User: The target is peptidoglycan binding-like domain-containing protein.

Target sequence: MTISLDIASLLKSLSDIELDDLRNKLIYAGYAASEDNAELISLILLFIDDKNLTSITSKESLWLELINHGYKLGDRILNLSDPELRGSDVEELQELLSRLGFYSEPINGVFNTNLVTSVTAFQENRGLSIDGNVGLGTVNEIRMLMRPNLNTSLNEAIKSISPNLSTSVIGYSVCFDIPNEEDYAAQIETYEITKKVCLENNIIASFASEIGKDTKEENIIKYVNKIQPTLFISFKKSEESSLAYFKGSFTESRFGKNLSSKIMDQLQINNLGKAHNLLKNTKSVSLIFFGNFYQNDKVSEILEVVLKNLNESFKN

Starting minibinder: MTEEEARLLFRAIRRWVRRFVAAGGDARQREDVRFQLYQVAERLRGHPEYHAAVLRMIRFYFDR

Here is the predicted structure of the unmutated complex.
Amino acid sequence: MTISLDIASLLKSLSDIELDDLRNKLIYAGYAASEDNAELISLILLFIDDKNLTSITSKESLWLELINHGYKLGDRILNLSDPELRGSDVEELQELLSRLGFYSEPINGVFNTNLVTSVTAFQENRGLSIDGNVGLGTVNEIRMLMRPNLNTSLNEAIKSISPNLSTSVIGYSVCFDIPNEEDYAAQIETYEITKKVCLENNIIASFASEIGKDTKEENIIKYVNKIQPTLFISFKKSEESSLAYFKGSFTESRFGKNLSSKIMDQLQINNLGKAHNLLKNTKSVSLIFFGNFYQNDKVSEILEVVLKNLNESFKN
Amino acid sequence: MTEEEARLLFRAIRRWVRRFVAAGGDARQREDVRFQLYQVAERLRGHPEYHAAVLRMIRFYFDR
Repeated sequence: MTISLDIASLLKSLSDIELDDLRNKLIYAGYAASEDNAELISLILLFIDDKNLTSITSKESLWLELINHGYKLGDRILNLSDPELRGSDVEELQELLSRLGFYSEPINGVFNTNLVTSVTAFQENRGLSIDGNVGLGTVNEIRMLMRPNLNTSLNEAIKSISPNLSTSVIGYSVCFDIPNEEDYAAQIETYEITKKVCLENNIIASFASEIGKDTKEENIIKYVNKIQPTLFISFKKSEESSLAYFKGSFTESRFGKNLSSKIMDQLQINNLGKAHNLLKNTKSVSLIFFGNFYQNDKVSEILEVVLKNLNESFKN
Repeated sequence: MTEEEARLLFRAIRRWVRRFVAAGGDARQREDVRFQLYQVAERLRGHPEYHAAVLRMIRFYFDR
């Protein structure tokens, strides 16, 4: 990181009013703020580095960049101008048009002629005025198309935005379907154990249902397919323990079979192929654990084996 | 995790969160995103500035 402005000296020169303004602008740019000057320096340097702003030479240029990166898409009309509009809202526009298939250039936060071409193509496709101006009409149309594709999975979103990040940095995600329990305290404890084991194994956890609610199977499937976890695992009550992977009449989950086989060896339970709806209709690798999940301290043991084998199966 | 990897992860998280908030999710989706952000913040403890930045992002977008 190379900068030409001495941030520490700048902060010492600011009045209390100017410091408050700086903190507010950092918040609007999405970086938060701090009353501690050492942390504030770090946040300003993070902003500068994140936005590749190595040419900032003055207080005035820093403020301008903070303002530019405080805009949300829809706050202002975006169009081609001289100098070219820059900011986080332009980055958002580029990202959204890229996901819609209209923009294929770098996400650099600069409203240039390539972006005008993409905007006019989008406007024509949607029957909007073809003017290259991104006002509320164009923004609202983009939002309407993006809402069904809203990604609530951290790991999938980050793969989309930063595909070069290693899987070990992003981590793997597991969605859990934990059965309802009459003992509300036991259900809460099981959720907390699951969260703790996931944290210890660098797994991003999500839950297909809320504590105390009976969620219909079709809604579980819809949720899982929307967030697209690395693994979906459902826990169902049964007197006998087993681990199910998808197997239909003509196809089976090869990865699910291999993963369940490794887990079965360590837990000394049977694995089996099933055409259960939770296995068949989910896009992710999916397993069902049949057994008495809530008895004894077995919850932690089962989860550790599952998550360890998942991590090993996805390494390189 | 290297400092460069932490920087790229933070940039990706920020873009994701801004798009999510702009598009508007229901209460369940908001809690799911909030919960995942706390989990990633724990991964960033070795990088104090990014750790703090993610925690403040959660406060700004989800706890207000």

Expert: Every structure and binding verdict here comes from prediction, not measurement.

User: Binder Trp16 touches target Asn151, Thr152, Leu154 and Ala157, while binder Arg18 bonds to target Tyr71 and Glu92. How does p.Trp16Phe/p.Arg18Ile change predicted affinity?

Expert: Predicted affinity rises, making this mutant the parent for further replacements. Phe16 keeps target Leu154 and Ala157, and Ile18 meets target Gly30. A smaller ring may suit that hydrophobic patch, though either replacement could be responsible.

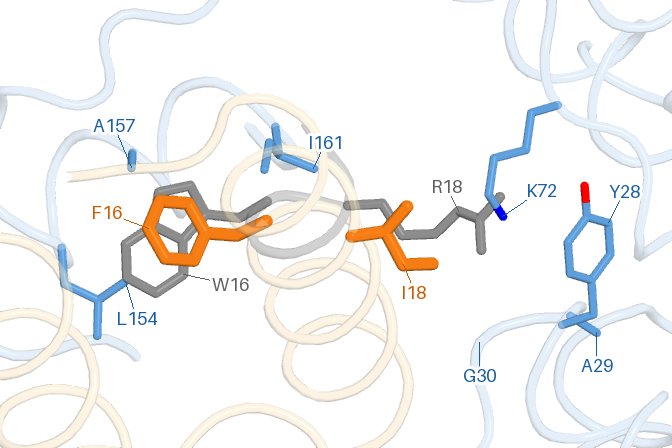
Replacements p.Trp16Phe/p.Arg18Ile, with old side chains gray, new ones orange, and target residues including Gly30, Leu154 and Ala157 blue. Only one of the repeated predictions is pictured each time, with dashes for its possible hydrogen bonds; the description keeps to bonds found in a majority of the models.

User: Binder Glu5 touches target Val169, and binder Glu42 target Leu199. Is p.Glu5Ile/p.Glu42Ala a better binder than the parent?

Expert: No, it is predicted to be poorer, so the parent stays. Ile5 retains target Val169, but Ala42 has no steady partner, suggesting alanine is too short there.

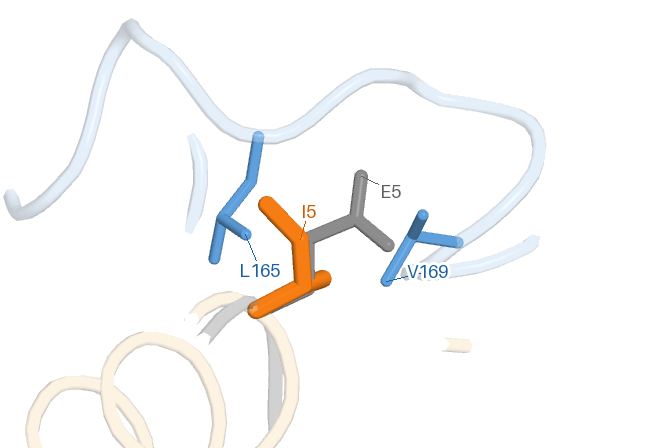
Replacement p.Glu5Ile beside target Leu165 and Val169.

User: Binder Arg14 contacts target Ala29, Gly30 and Tyr31, and binder Leu37 target Leu154. Does p.Arg14Asn/p.Leu37Trp hold on differently?

Expert: Yes, its predicted hold is far weaker, and it is dropped. Asn14 keeps only target Tyr31, while Trp37 still meets target Leu154. A lost backbone hydrogen bond or tryptophan's bulk could be to blame.

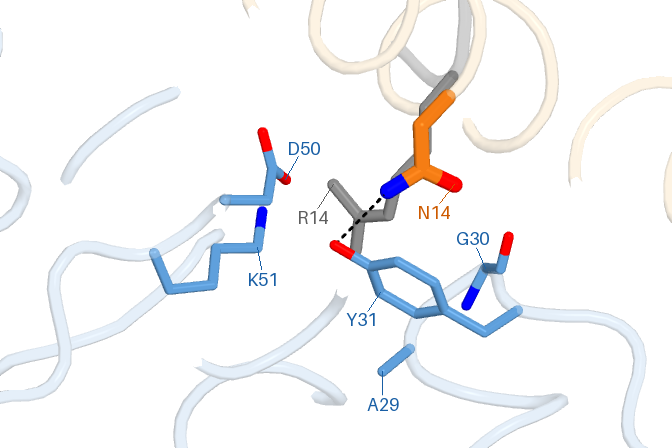
Replacement p.Arg14Asn near target Ala29, Gly30 and Tyr31.

User: Binder Leu8 rests against target Leu165, and binder Phe60 against target Ile27 and Ala32. Weaker or stronger with p.Leu8Ala/p.Phe60Asn?

Expert: Neither, by prediction, so the parent stays. Ala8 still reaches target Leu165, and Asn60 grazes target Ile27. Neither large side chain seems essential in this pose.

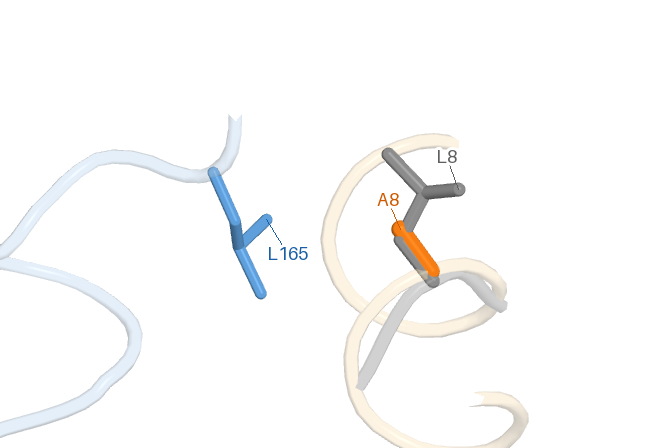
Replacement p.Leu8Ala beside target Leu165.

User: Binder Leu8 touches target Leu165, and binder Phe10 target Tyr31 and Leu46. Is p.Leu8Glu/p.Phe10Gln likely to be harmful?

Expert: No, it is predicted to help and becomes the parent. Glu8 hydrogen-bonds to target Ser162, while Gln10 keeps target Leu46 and bonds to target Asp50. Engaging these polar neighbors may explain the pair's gain.

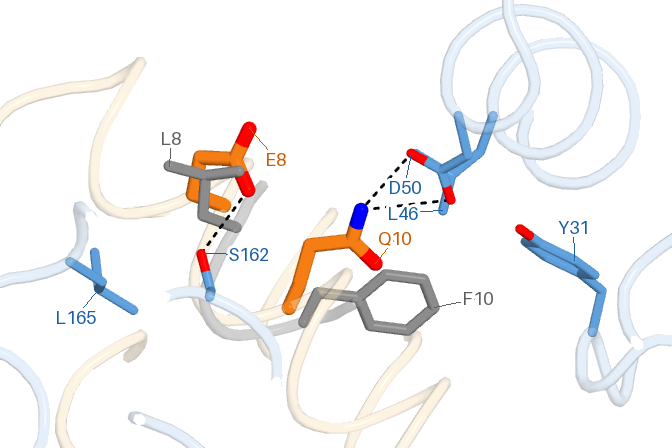
Replacements p.Leu8Glu/p.Phe10Gln with target Leu46, Asp50 and Ser162.

User: Binder Met57 only brushes target Gly30. Does p.Met57Tyr impair binding?

Expert: No, predicted binding improves, and this mutant becomes the parent. Tyr57 has no steady target partner, so its own contacts don't explain the gain. The pose shifts, bringing binder Leu9, Ala12 and Arg14 to target Ile158, Ile161 and Glu91 respectively, while the first helix gives up bonds to target Asp49 and Asp50. The benefit is probably indirect.

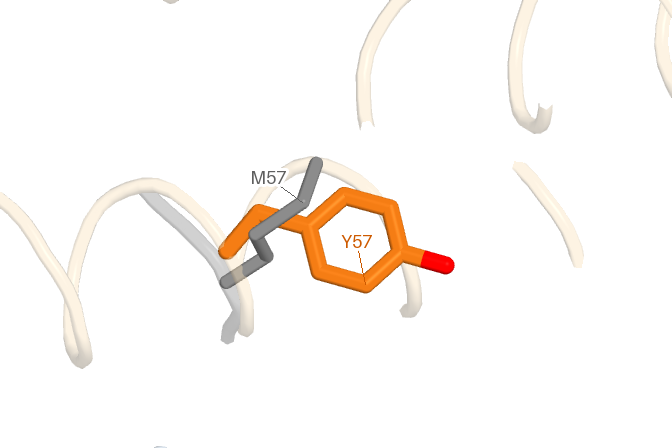
Replacement p.Met57Tyr, with no target residue close enough to draw.

User: Binder Glu42 touches target Leu199, and binder Arg59 hydrogen-bonds to the backbone of target Gly30. What does p.Glu42Asp/p.Arg59Ile do to predicted affinity?

Expert: Predicted affinity falls, and the parent stays. Both new residues keep those neighbors, but Ile59 lacks the hydrogen bond. That loss, isoleucine's branching or the shorter Asp42 might matter.

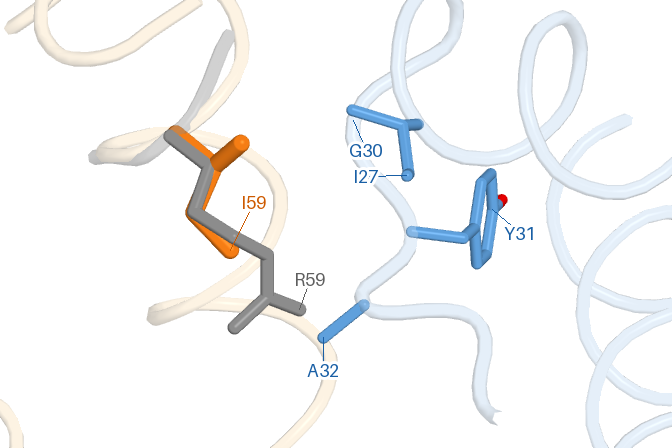
Replacement p.Arg59Ile near target Gly30, Tyr31 and Ala32.

User: Is p.Arg59Leu alone, replacing that same partner of target Gly30, a better binder than the parent?

Expert: No, they are predicted to be on par, and Arg59 stays. Leu59 lies against target Gly30, Tyr31 and Ala32. The hydrogen bond looks dispensable, which points toward Asp42 or isoleucine's shape in the previous mutant.

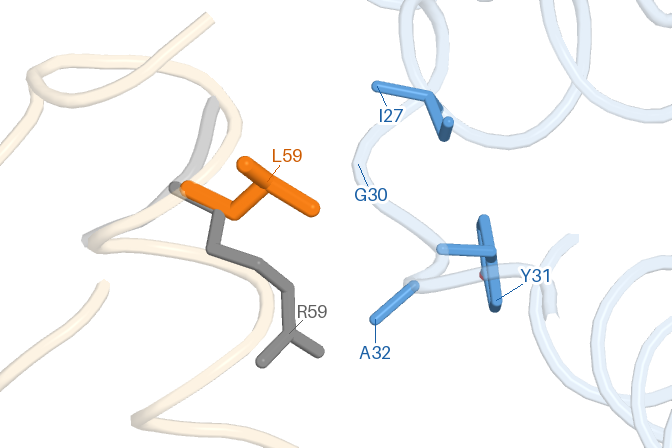
Replacement p.Arg59Leu near target Gly30, Tyr31 and Ala32.

User: Binder Ala12 touches target Ile161, and binder Ala23 target Met146 and Leu150. Does p.Ala12Leu/p.Ala23Ile change the hold?

Expert: Yes, the modelled hold weakens sharply, and the mutant is dropped. Leu12 reaches target Ile158, Ile161 and Ser162, and Ile23 target Arg147 and Leu150, but binder Glu8, Leu9 and Gln29 lose contacts. Extra bulk at either site may disturb a close fit.

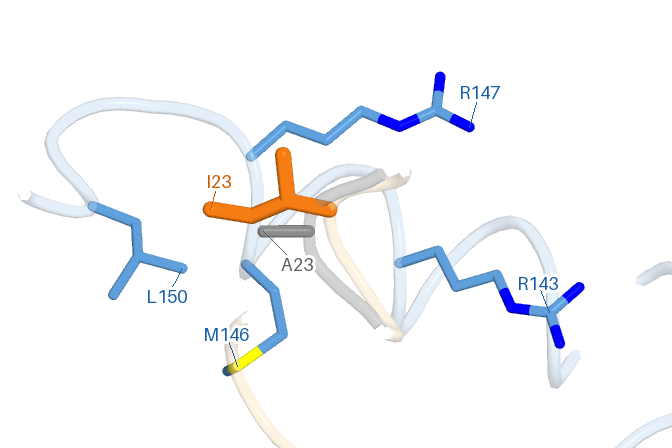
Replacement p.Ala23Ile among target Met146, Arg147 and Leu150.

User: Binder Glu5 touches target Leu165 and Val169, while binder Phe60 now sits among target Tyr28, Ala29, Gly70 and Lys72. Weaker or stronger with p.Glu5Lys/p.Phe60Tyr?

Expert: Far weaker, by prediction, so the parent stays. The binder shifts, with Lys5 bonding to the backbone of target Asn164 and Tyr60 scarcely reaching target Tyr28. The ring's current niche may not accept a hydroxyl, though the charge reversal could also be responsible.

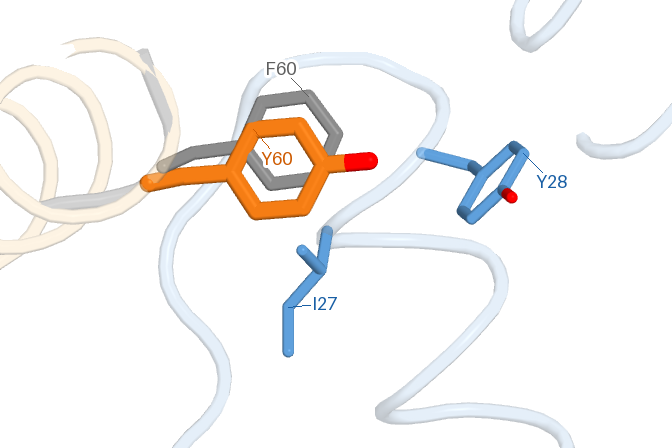
Replacement p.Phe60Tyr with target Ile27 and Tyr28.

User: Binder Arg43 hydrogen-bonds to target Ile170 and Asn202. Binder Arg56 pairs with target Asp50 and touches target Gly30, Tyr31 and Leu46. Is p.Arg43Glu/p.Arg56Asn likely to be harmful?

Expert: Yes, it is predicted to be very harmful and is dropped. No reliable pose emerges, so its contacts are unknown. Plausibly, at least one arginine's reach and positive charge are needed.

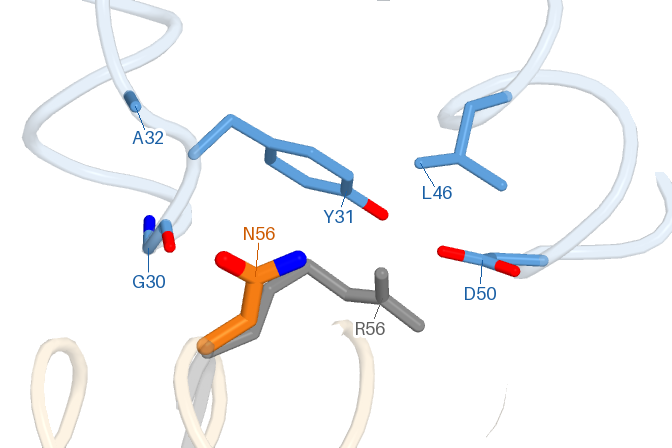
Replacement p.Arg56Asn laid onto the parent's pose near target Tyr31, Leu46 and Asp50.

User: Binder Asp32 hydrogen-bonds to target Tyr223, and binder Arg56 has that salt bridge to target Asp50. Does p.Asp32Glu/p.Arg56Tyr impair binding?

Expert: Yes, predicted binding is severely impaired, and the parent stays. In a shifted pose, Glu32 sits near target Glu210, while Tyr56 touches target Gly30, Tyr31 and Ala32. Repulsion between the acids and the missing salt bridge are both plausible causes.

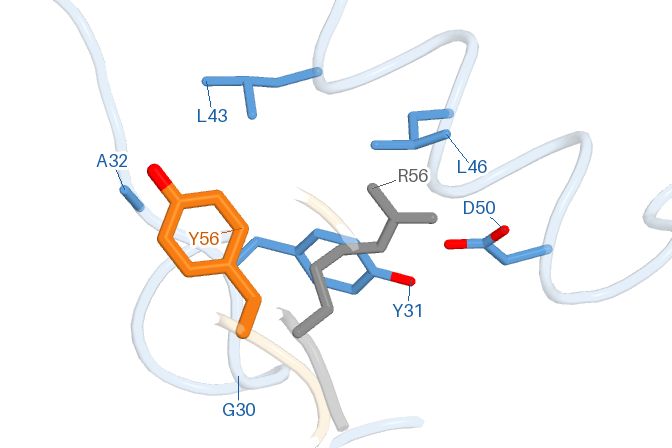
Replacement p.Arg56Tyr with target Gly30, Tyr31, Ala32 and Asp50.

User: Binder Glu8 contacts target Ser162 and Leu165. Binder Arg19 pairs with target Glu95 and touches target Arg99, Met146 and Ile161. How does predicted affinity respond to p.Glu8Ala/p.Arg19Lys?

Expert: Predicted affinity falls, so neither replacement is kept. Ala8 retains only target Leu165. Lys19 loses the salt bridge yet remains beside target Arg99, possibly leaving that repulsion uncompensated.

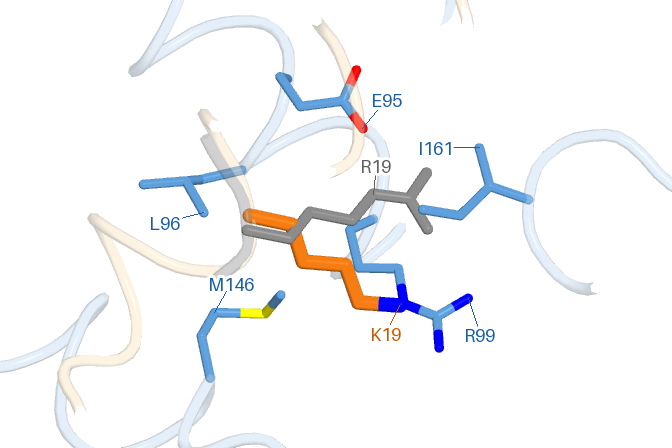
Replacement p.Arg19Lys among target Glu95, Arg99 and Met146.

User: Binder Arg14 forms a salt bridge with target Glu91. Is p.Arg14Lys a better binder than the parent?

Expert: No, they are on par in the predictions, and Arg14 stays. Lys14 makes the same bridge, so either positive side chain seems to serve.

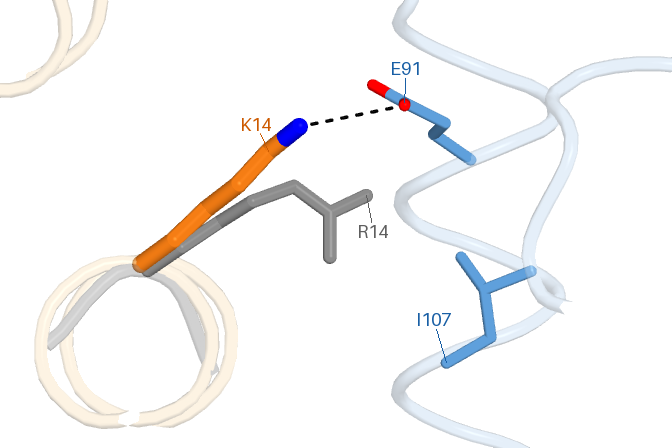
Replacement p.Arg14Lys near target Glu91 and Ile107.

User: Binder Phe35 lies against target Lys195 and Phe207, and binder Gln36 against target Leu154 and Ile204. Does p.Phe35Val/p.Gln36Val hold on differently?

Expert: Yes, it is predicted to lose much of its hold and is dropped. Its placement is too uncertain to read contacts from. Valines may be too short for this surface, and they also tend to destabilize helices.

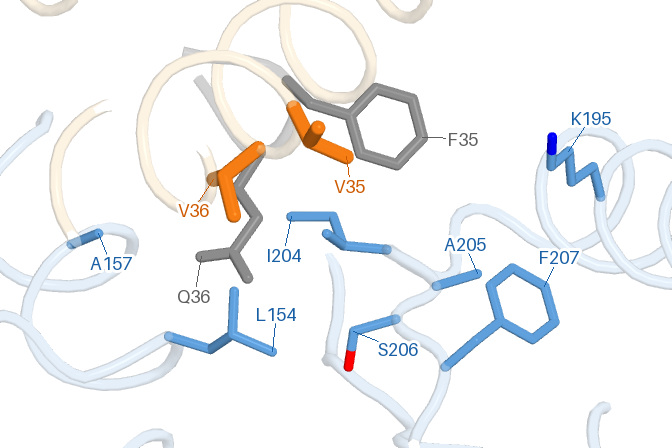
Replacements p.Phe35Val/p.Gln36Val with target Leu154, Lys195, Ile204 and Phe207.

User: Binder Glu8 hydrogen-bonds to target Ser162, and binder Arg14 pairs with target Glu91. Weaker or stronger with p.Glu8Asp/p.Arg14Lys?

Expert: Neither, as computed, so the parent stays. Lys14 keeps the salt bridge, while Asp8 touches only target Leu165. The bond to target Ser162 therefore appears optional.

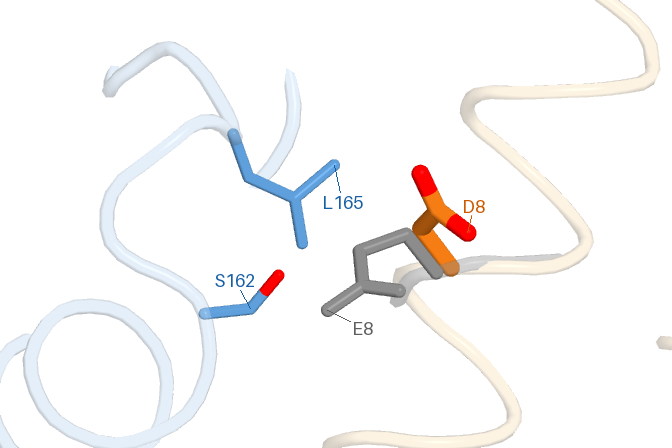
Replacement p.Glu8Asp beside target Ser162 and Leu165.

User: Binder Leu9 touches target Ile158 and Leu165, and binder Ile18 target Glu92, Glu95 and Leu96. Is p.Leu9Gln/p.Ile18Met likely to be harmful?

Expert: Yes, the predicted harm is large, and the mutant is dropped. It has no dependable pose. Polar glutamine may suit its hydrophobic neighbors poorly, though Met18 could contribute.

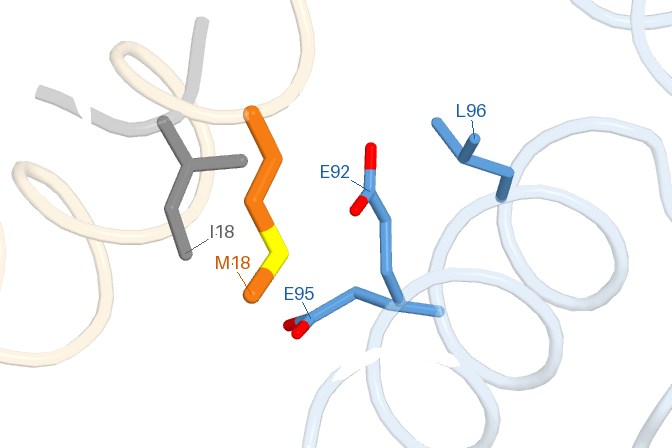
Replacement p.Ile18Met with target Glu92, Glu95 and Leu96.

User: Which design is best overall, and what does this target want?

Expert: The best carries p.Leu8Glu/p.Phe10Gln/p.Trp16Phe/p.Arg18Ile/p.Met57Tyr and is predicted to bind far better than the start, with a confidently modelled interface.

Final sequence: MTEEEARELQRAIRRFVIRFVAAGGDARQREDVRFQLYQVAERLRGHPEYHAAVLRYIRFYFDR

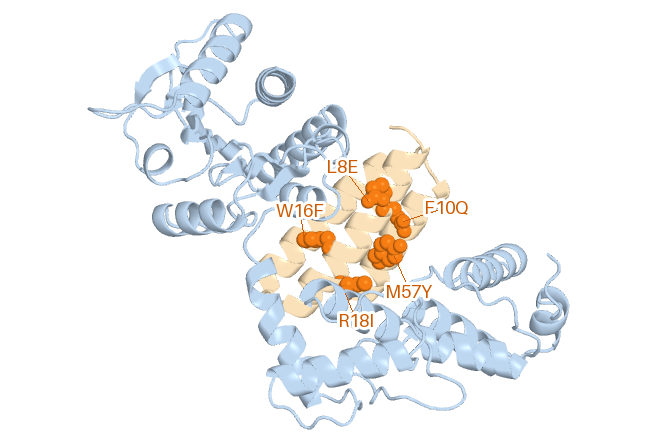
The final complex, with the target pale blue, the binder pale orange and side chains that differ from the start as orange spheres.

On the binder's first helix, the predictions favor hydrophobic Leu9, Phe16 and Ile18 against target Ile158, Leu154 and Leu96 respectively, with small residues at binder positions 12 and 23. They also favor a positive charge at binder position 14 for target Glu91, and binder Arg19 for target Glu95.

On the second helix, they favor binder Asp32 at target Tyr223, binder Phe35 and Gln36 over target Phe207 and Ile204, and the long binder Glu42 and Arg43 reaching target Leu199 and Asn202. On the third, they favor binder Arg56 at target Asp50, binder Phe60 beside target Tyr28, and binder Tyr57, apparently for its effect on the pose.

Binder positions 8 and 59 tolerate some variety. The predictions disfavor enlarging the alanines together, shortening the second helix's contact residues, making binder position 9 polar, or removing the positive charges at 43 and 56. Each warning rests on paired replacements, so the blame on any single position remains uncertain.